Q: The target is ATP-dependent DNA helicase RecG from Tessaracoccus. How does the starting minibinder sit on it?

Target sequence: MNQSLGGRLKRWFLPDPQTVRDPFQGMDATPIASAAPRTRVTIAGRAHGLRTNPDTGWFEAELTDATGTVRIIWMGRGHLECLHEGALMSASGRLAPEGGELVLFNPEFSVLPD

Starting binder: QEEVEIDFSSLSEDEKLSDKQWKKLRKILKKPYPSMDEEDLKDFIKYLRSQNKPRYKISLDKNGKLYMEKLPQ

A model of the two together, with the target as the first chain:
């Protein structure tokens, strides 16, 4: 049941305009769904599934954007102290088609401020 | 069962691994990652060189487990 305000019966308030924050603003990242194997890309998203692969001893993460997931493998590293679950990051390198998945080996990467 | 040593302290930036070293590296890394091609292997060497460490040993044990060690000196 509404009264003097539009079609609703209760008065309510909207918050002030939010600050514009886009951690990927100005970044030339490829959406994962658009990425092709054997091409060089920059992917940006959130890192999850951080683990040390028991068969190699090397650290891995899944980098996920709105369109898909790329696995990152750091050959020669057992862990990365700068990376935590859910960290916002970018990674650049050449995509490899491993077992029907896309993988980046030893990319150049940055952990972005959240 | 298979191993290769790479000593970047004795190589200039333009020098390449020997054919024997490439053959071993290829054999070791394609075991867990059969899709790696020559460009991926070159990128891996470029990555190792960028780490400012002089020597590495990369090996595959009898169970197919991969190891990479930074060697002293």
């Amino acid at each position: 049941m509404n009264q003097s305000l539009g079609g609703r019966l209760k008065r309510w308030f909207l918050p002030d305009p939010q600050t514009v924050r886009d951690p990927f603003q100005g970044m030339d990242a490829t959406p994962i769904a658009s990425a092709a194997p054997r091409t060089r890309v920059t992917i940006a998203g959130r890192a999850h599934g951080l683990r040390t692969n028991p068969d190699t001893g090397w650290f891995e993460a899944e980098l996920t954007d709105a369109t898909g997931t790329v696995r990152i493998i750091w050959m020669g590293r057992g862990h990365l102290e700068c990376l935590h679950e859910g960290a916002l990051m970018s990674a650049s390198g050449r995509l490899a088609p491993e077992g029907g998945e896309l993988v980046l080996f030893n990319p150049e990467f940055s952990v972005l401020p959240d | 069962q298979e191993e290769v040593e790479i000593d970047f302290s004795s190589l200039s930036e333009d020098e390449k691994l020997s054919d024997k070293q490439w053959k071993k590296l290829r054999k070791i890394l394609k075991k867990p990652y059969p899709s790696m091609d020559e460009e991926d292997l070159k990128d891996f060497i470029k990555y190792l060189r960028s780490q400012n460490k002089p020597r590495y040993k990369i090996s595959l044990d009898k169970n197919g487990k991969l190891y990479m060690e930074k060697l002293p000196q």

A: Binder Tyr33, Leu66 and Met68 gather around target Trp58, while binder Met36 and Phe44 rest on target Phe105 and Met75, respectively. The binder's acidic Asp37, Glu39, Asp40 and Asp43 face target Arg38, Arg40 and Arg94. All structures and outcomes here are computed, with no experimental confirmation. This design is the first reference, against which substitutions in the binder are judged.

Q: Would Asp37→Lys + Leu66→His make a stronger or weaker binder?

A: Much weaker, by prediction. Asp37 pairs with target Arg38 and Arg94, which would probably repel lysine, and Leu66 lies against target Trp58. The variant cannot be placed reliably, so its contacts are unknown.

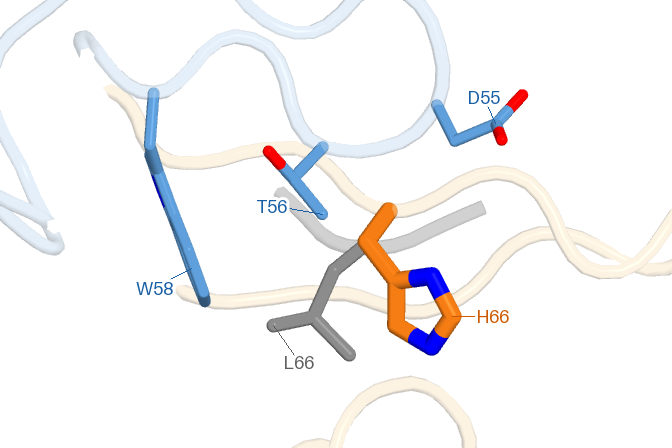
Leu66→His near target Asp55, Thr56 and Trp58, with the old side chain gray, the new one orange and target residues blue. Throughout, dashed lines are the polar contacts of just the one model drawn; the discussion ignores those that don't recur across predictions.

Q: Does binding survive Tyr33→Leu + Leu66→Val intact?

A: No, predicted binding weakens sharply. Leu33 touches target Met75 and Phe105 but gives up tyrosine's contacts with Trp58, Ile73 and Glu98. Val66 still meets target Trp58, without the backbone hydrogen bond to Asp55. The smaller side chains may lack the necessary reach.

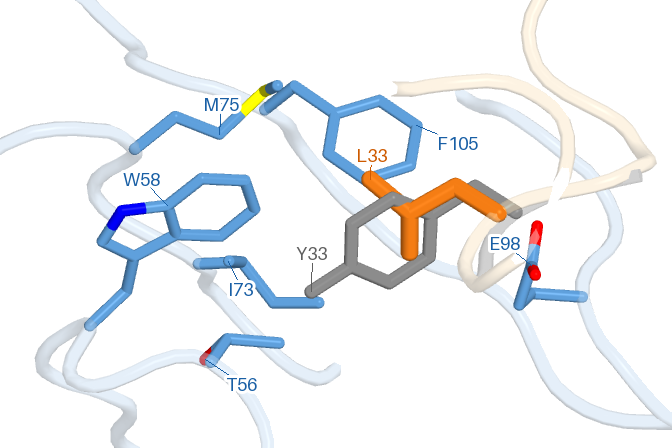
Tyr33→Leu among target Trp58, Ile73, Met75, Glu98 and Phe105.

Q: Is Met36→Arg + Met68→Arg expected to keep, gain or lose binding?

A: It is likely to lose a great deal. The methionines cover target Phe105, Trp58 and Gly76. No dependable arrangement emerges for the variant, but positive charge plausibly suits neither these nonpolar surfaces nor the target's nearby arginines.

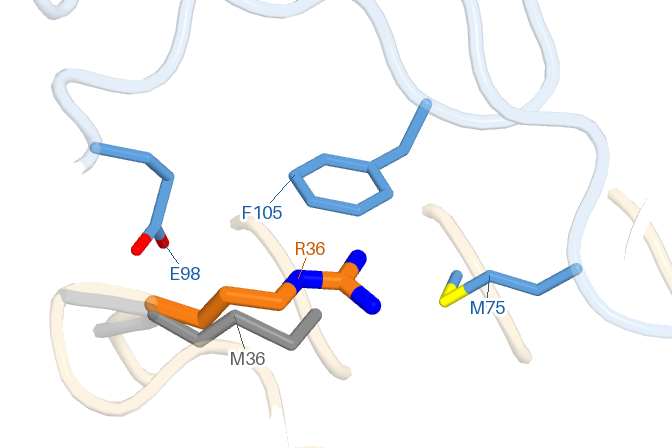
Met36→Arg beside target Met75, Glu98 and Phe105.

Q: Should I worry about Asp40→Tyr + Met68→Arg?

A: Yes, binding is predicted to worsen greatly. Tyrosine cannot reproduce Asp40's salt bridges to target Arg38 and Arg94. The complex is too uncertain to read, however, and Arg68 could also be responsible.

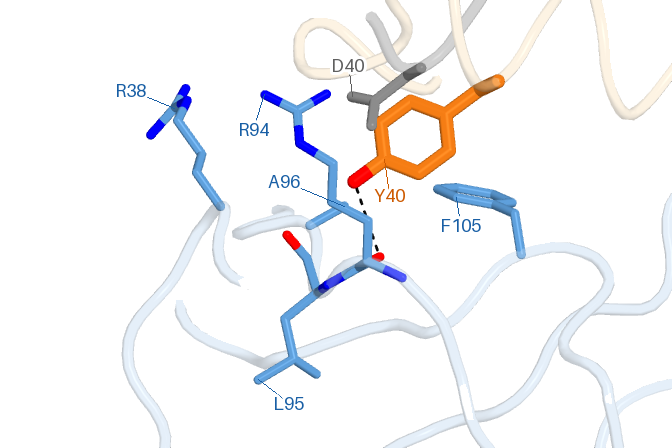
Asp40→Tyr near target Arg38, Arg94 and Phe105.

Q: Does Tyr33→Lys + Phe44→Tyr + Tyr47→Trp bind more tightly than the reference?

A: No, modelled binding is far weaker, with no trustworthy placement. Lysine removes the ring lying against target Trp58, Ile73 and Phe105. That may matter, but so may enlarging the side chains that meet target Met75 and Asn106.

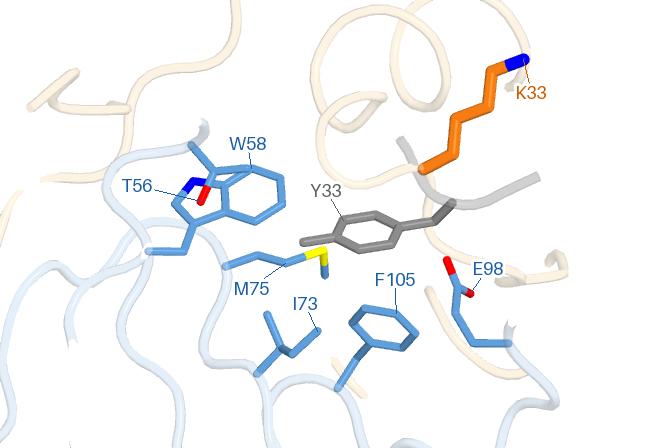
Tyr33→Lys among target Trp58, Ile73, Glu98 and Phe105.

Q: Is binding increased, decreased or unchanged by Tyr47→Phe + Leu66→Tyr?

A: Decreased, in the prediction. Phe47 keeps the contact with target Asn106 and adds Arg77. Tyr66 touches target Thr56 and Trp58, but both its backbone bond and binder Lys65's contact with target Asp55 disappear. The bulkier ring may displace this binder strand.

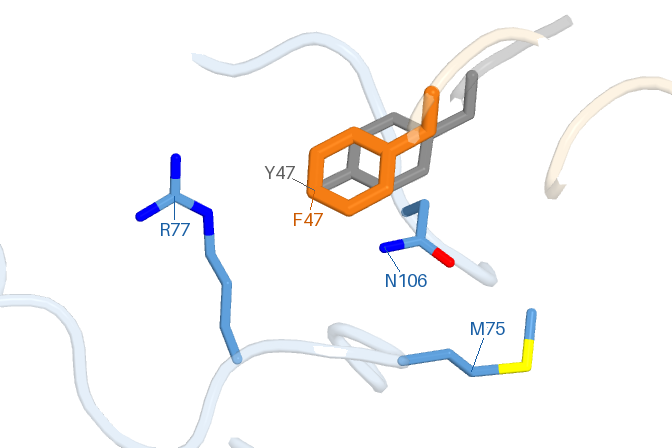
Tyr47→Phe beside target Met75, Arg77 and Asn106.

Q: Would you call Tyr47→Ala + Met68→Gln stronger or weaker?

A: Stronger, as computed, and it becomes the reference. Where methionine only lay against target Trp58 and Gly76, Gln68 hydrogen-bonds to Trp58 and the Gly76 backbone. Ala47 merely grazes target Met75 and Asn106, while binder Phe44 gains Trp58 and Gly76. New hydrogen bonds and a closer fit may outweigh lost links to target Arg38, though neither substitution is tested alone.

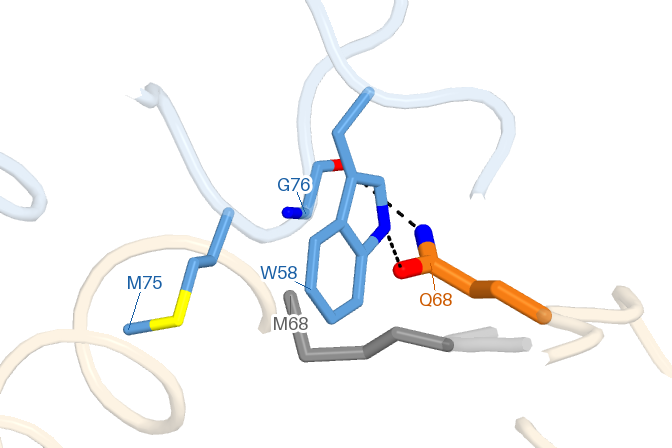
Met68→Gln beside target Trp58, Met75 and Gly76.

Q: Does binding hold up under Pro34→Trp + Leu66→Glu + Gln68→Phe?

A: No, it is predicted to fall steeply, and no reliable complex results. Phenylalanine cannot make Gln68's hydrogen bonds, and Glu66 would put an acid near target Asp55. Pro34 only brushes target Glu98 but may shape its own loop.

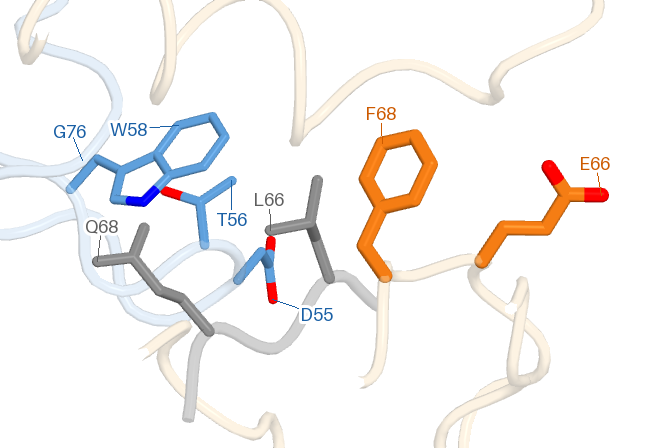
Gln68→Phe and Leu66→Glu laid onto the earlier design's pose, near target Asp55, Thr56, Trp58 and Gly76.

Q: Should Ser50→Glu + Gln51→Glu keep, gain or lose binding?

A: It is likely to keep it, and the reference stays. Position 51 trades a hydrogen bond to the target's Gly76 backbone for a salt bridge with Arg77, apparently an even exchange. Position 50 makes no lasting contact either way.

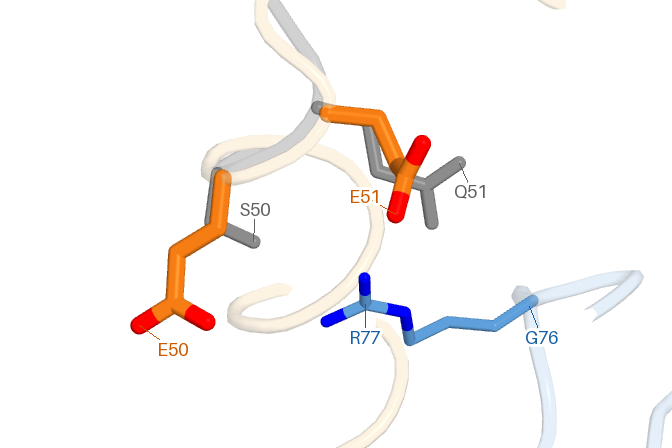
Gln51→Glu and Ser50→Glu near target Gly76 and Arg77.

Q: Should I worry about Ser50→Glu + Leu60→Val?

A: No, it is predicted to enhance binding, and both substitutions enter the reference. Neither position steadily touches the target before or after, so their contacts do not explain the gain. Binder Ser35 regains a backbone hydrogen bond to target Arg38, perhaps through an indirect shift.

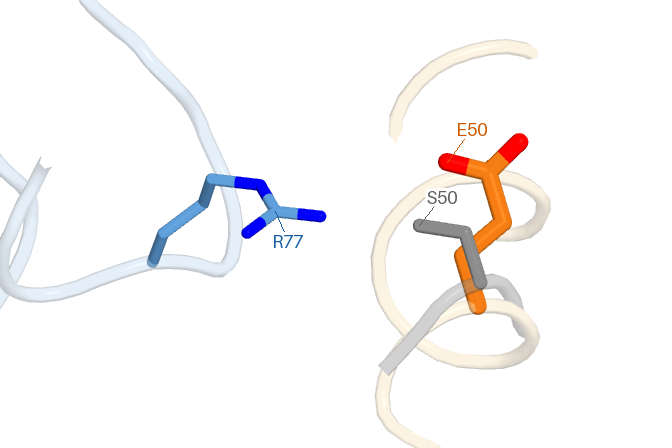
Ser50→Glu near target Arg77.

Q: Does Met36→Ile + Tyr67→Phe + Lys70→Glu bind more tightly?

A: Yes, in the model, making this the new reference. Ile36 keeps target Phe105 but drops Met75, and binder Asp43 gains target Asn106. Positions 67 and 70 have no stable contact. Isoleucine may fit better, or extra negative charge may suit this arginine-rich site, but the effects cannot be separated.

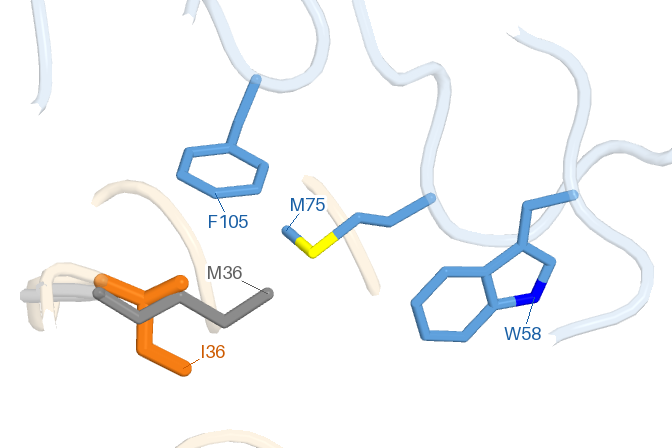
Met36→Ile near target Trp58, Met75 and Phe105.

Q: How would you classify the effect of Asp43→Asn + Glu50→Pro?

A: Predicted binding is decreased. Neutral Asn43 still touches target Asn106 but loses the salt bridge to Arg94. Proline removes only a glancing contact with target Arg77, although it may also disturb the binder's second helix.

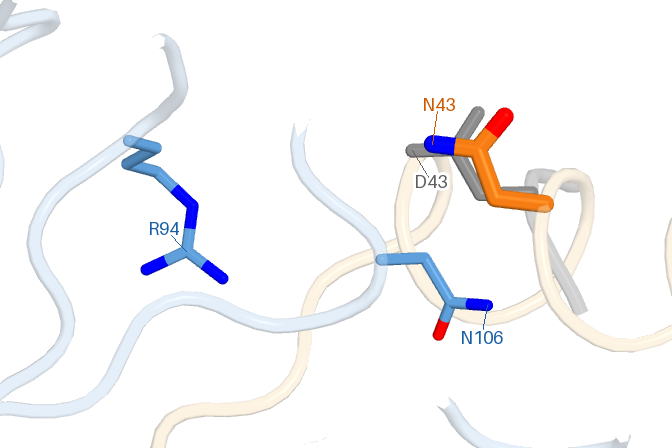
Asp43→Asn beside target Arg94 and Asn106.

Q: Would Asn52→Gly + Lys57→Leu be stronger or weaker?

A: Neither; predicted binding is comparable, so the reference stands. These loop and strand positions do not consistently meet the target in either form, which probably explains their tolerance.

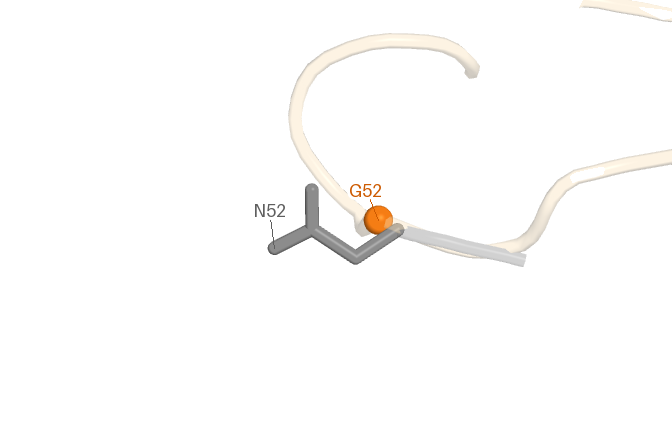
Asn52→Gly, with no target residue close enough to draw.

Q: Does binding survive Pro32→Ala + Gln51→Glu?

A: Yes, it is expected to stay about the same, and the pair is not adopted. Ala32 skims target Glu98 as proline does. Glu51 gives up the bond to target Gly76 and leans on Arg77, which may compensate.

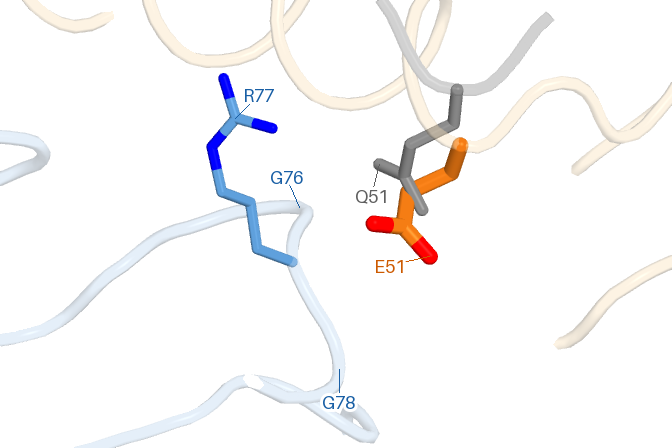
Gln51→Glu beside target Gly76, Arg77 and Gly78.

Q: Is Tyr33→Phe + Gln68→Ile expected to keep, gain or lose binding?

A: It is likely to lose heavily. Phe33 retains all of tyrosine's partners, whereas Ile68 touches target Trp58 without either of glutamine's hydrogen bonds. That points toward position 68, though a role for Tyr33's hydroxyl is not excluded.

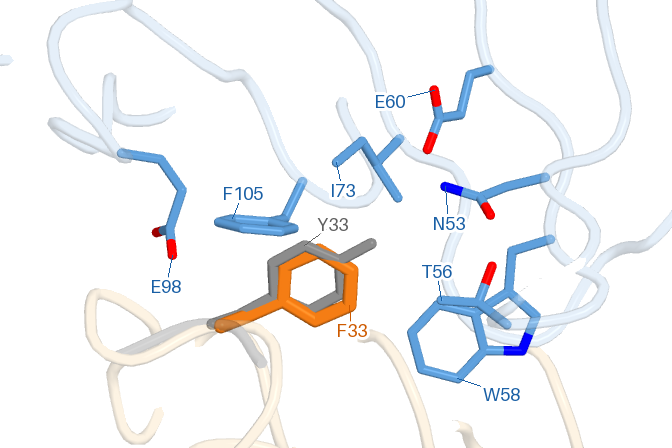
Tyr33→Phe among target Thr56, Trp58, Ile73, Glu98 and Phe105.

Q: Is Tyr33→Met + Leu48→Gln any cause for concern?

A: Yes, predicted binding is much worse. Met33 keeps target Trp58, Ile73 and Phe105 but loses Thr56 and Glu98. Gln48 swaps leucine's contact with target Gly76 for a hydrogen bond to the Met75 backbone, and binder Phe44 leaves target Trp58. New polar links seemingly cannot replace the lost packing.

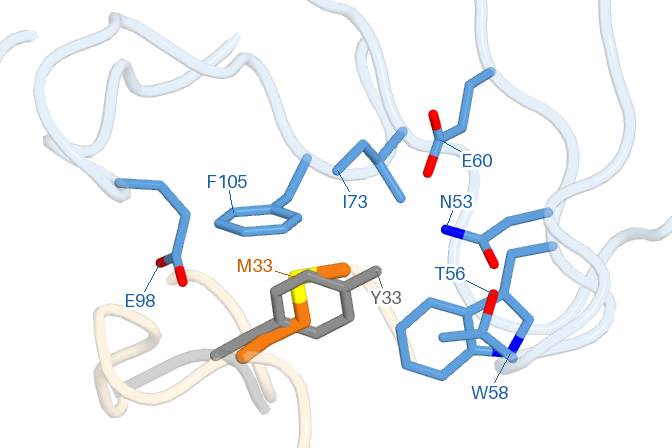
Tyr33→Met among target Thr56, Trp58, Ile73, Glu98 and Phe105.

Q: Does Gln51→Leu + Gln68→Val bind more tightly than the reference?

A: No, computed binding is far weaker. Both glutamines hydrogen-bond to the target's Gly76 backbone, which neither nonpolar side chain can do. Leu51 scarcely reaches it, and Val68 simply rests on target Trp58. The missing bonds are a plausible cause.

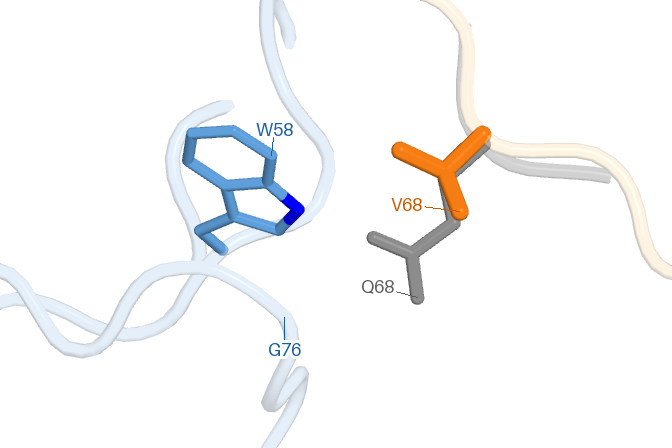
Gln68→Val beside target Trp58 and Gly76.

Q: Which design is best overall?

A: The one carrying Met36→Ile + Tyr47→Ala + Ser50→Glu + Leu60→Val + Tyr67→Phe + Met68→Gln + Lys70→Glu. It is predicted to bind far better than the start, with a confidently modelled interface.

Its sequence: QEEVEIDFSSLSEDEKLSDKQWKKLRKILKKPYPSIDEEDLKDFIKALREQNKPRYKISVDKNGKLFQEELPQ

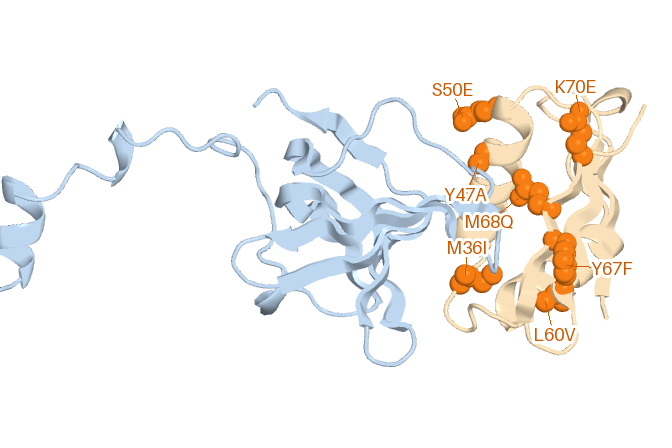
The final complex, with the target pale blue, the binder pale orange and side chains that differ from the start as orange spheres.

Q: What does this target want from a binder?

A: The predictions favor a nonpolar core of binder Tyr33, Ile36, Phe44, Leu48 and Leu66 over target Trp58, Ile73, Met75, Gly76 and Phe105, with Leu66's backbone bonded to target Asp55. They favor glutamine at binder position 68, bonding to target Trp58 and Gly76, and acids at binder positions 37, 40 and 43 around target Arg94. A small residue suffices at binder position 47, and 51 accepts glutamine or glutamate.

They disfavor variants that replace Tyr33 or Leu66, remove those acids, or put arginine or a nonpolar side chain at 68. Because every variant combines substitutions, each single-position preference remains an inference.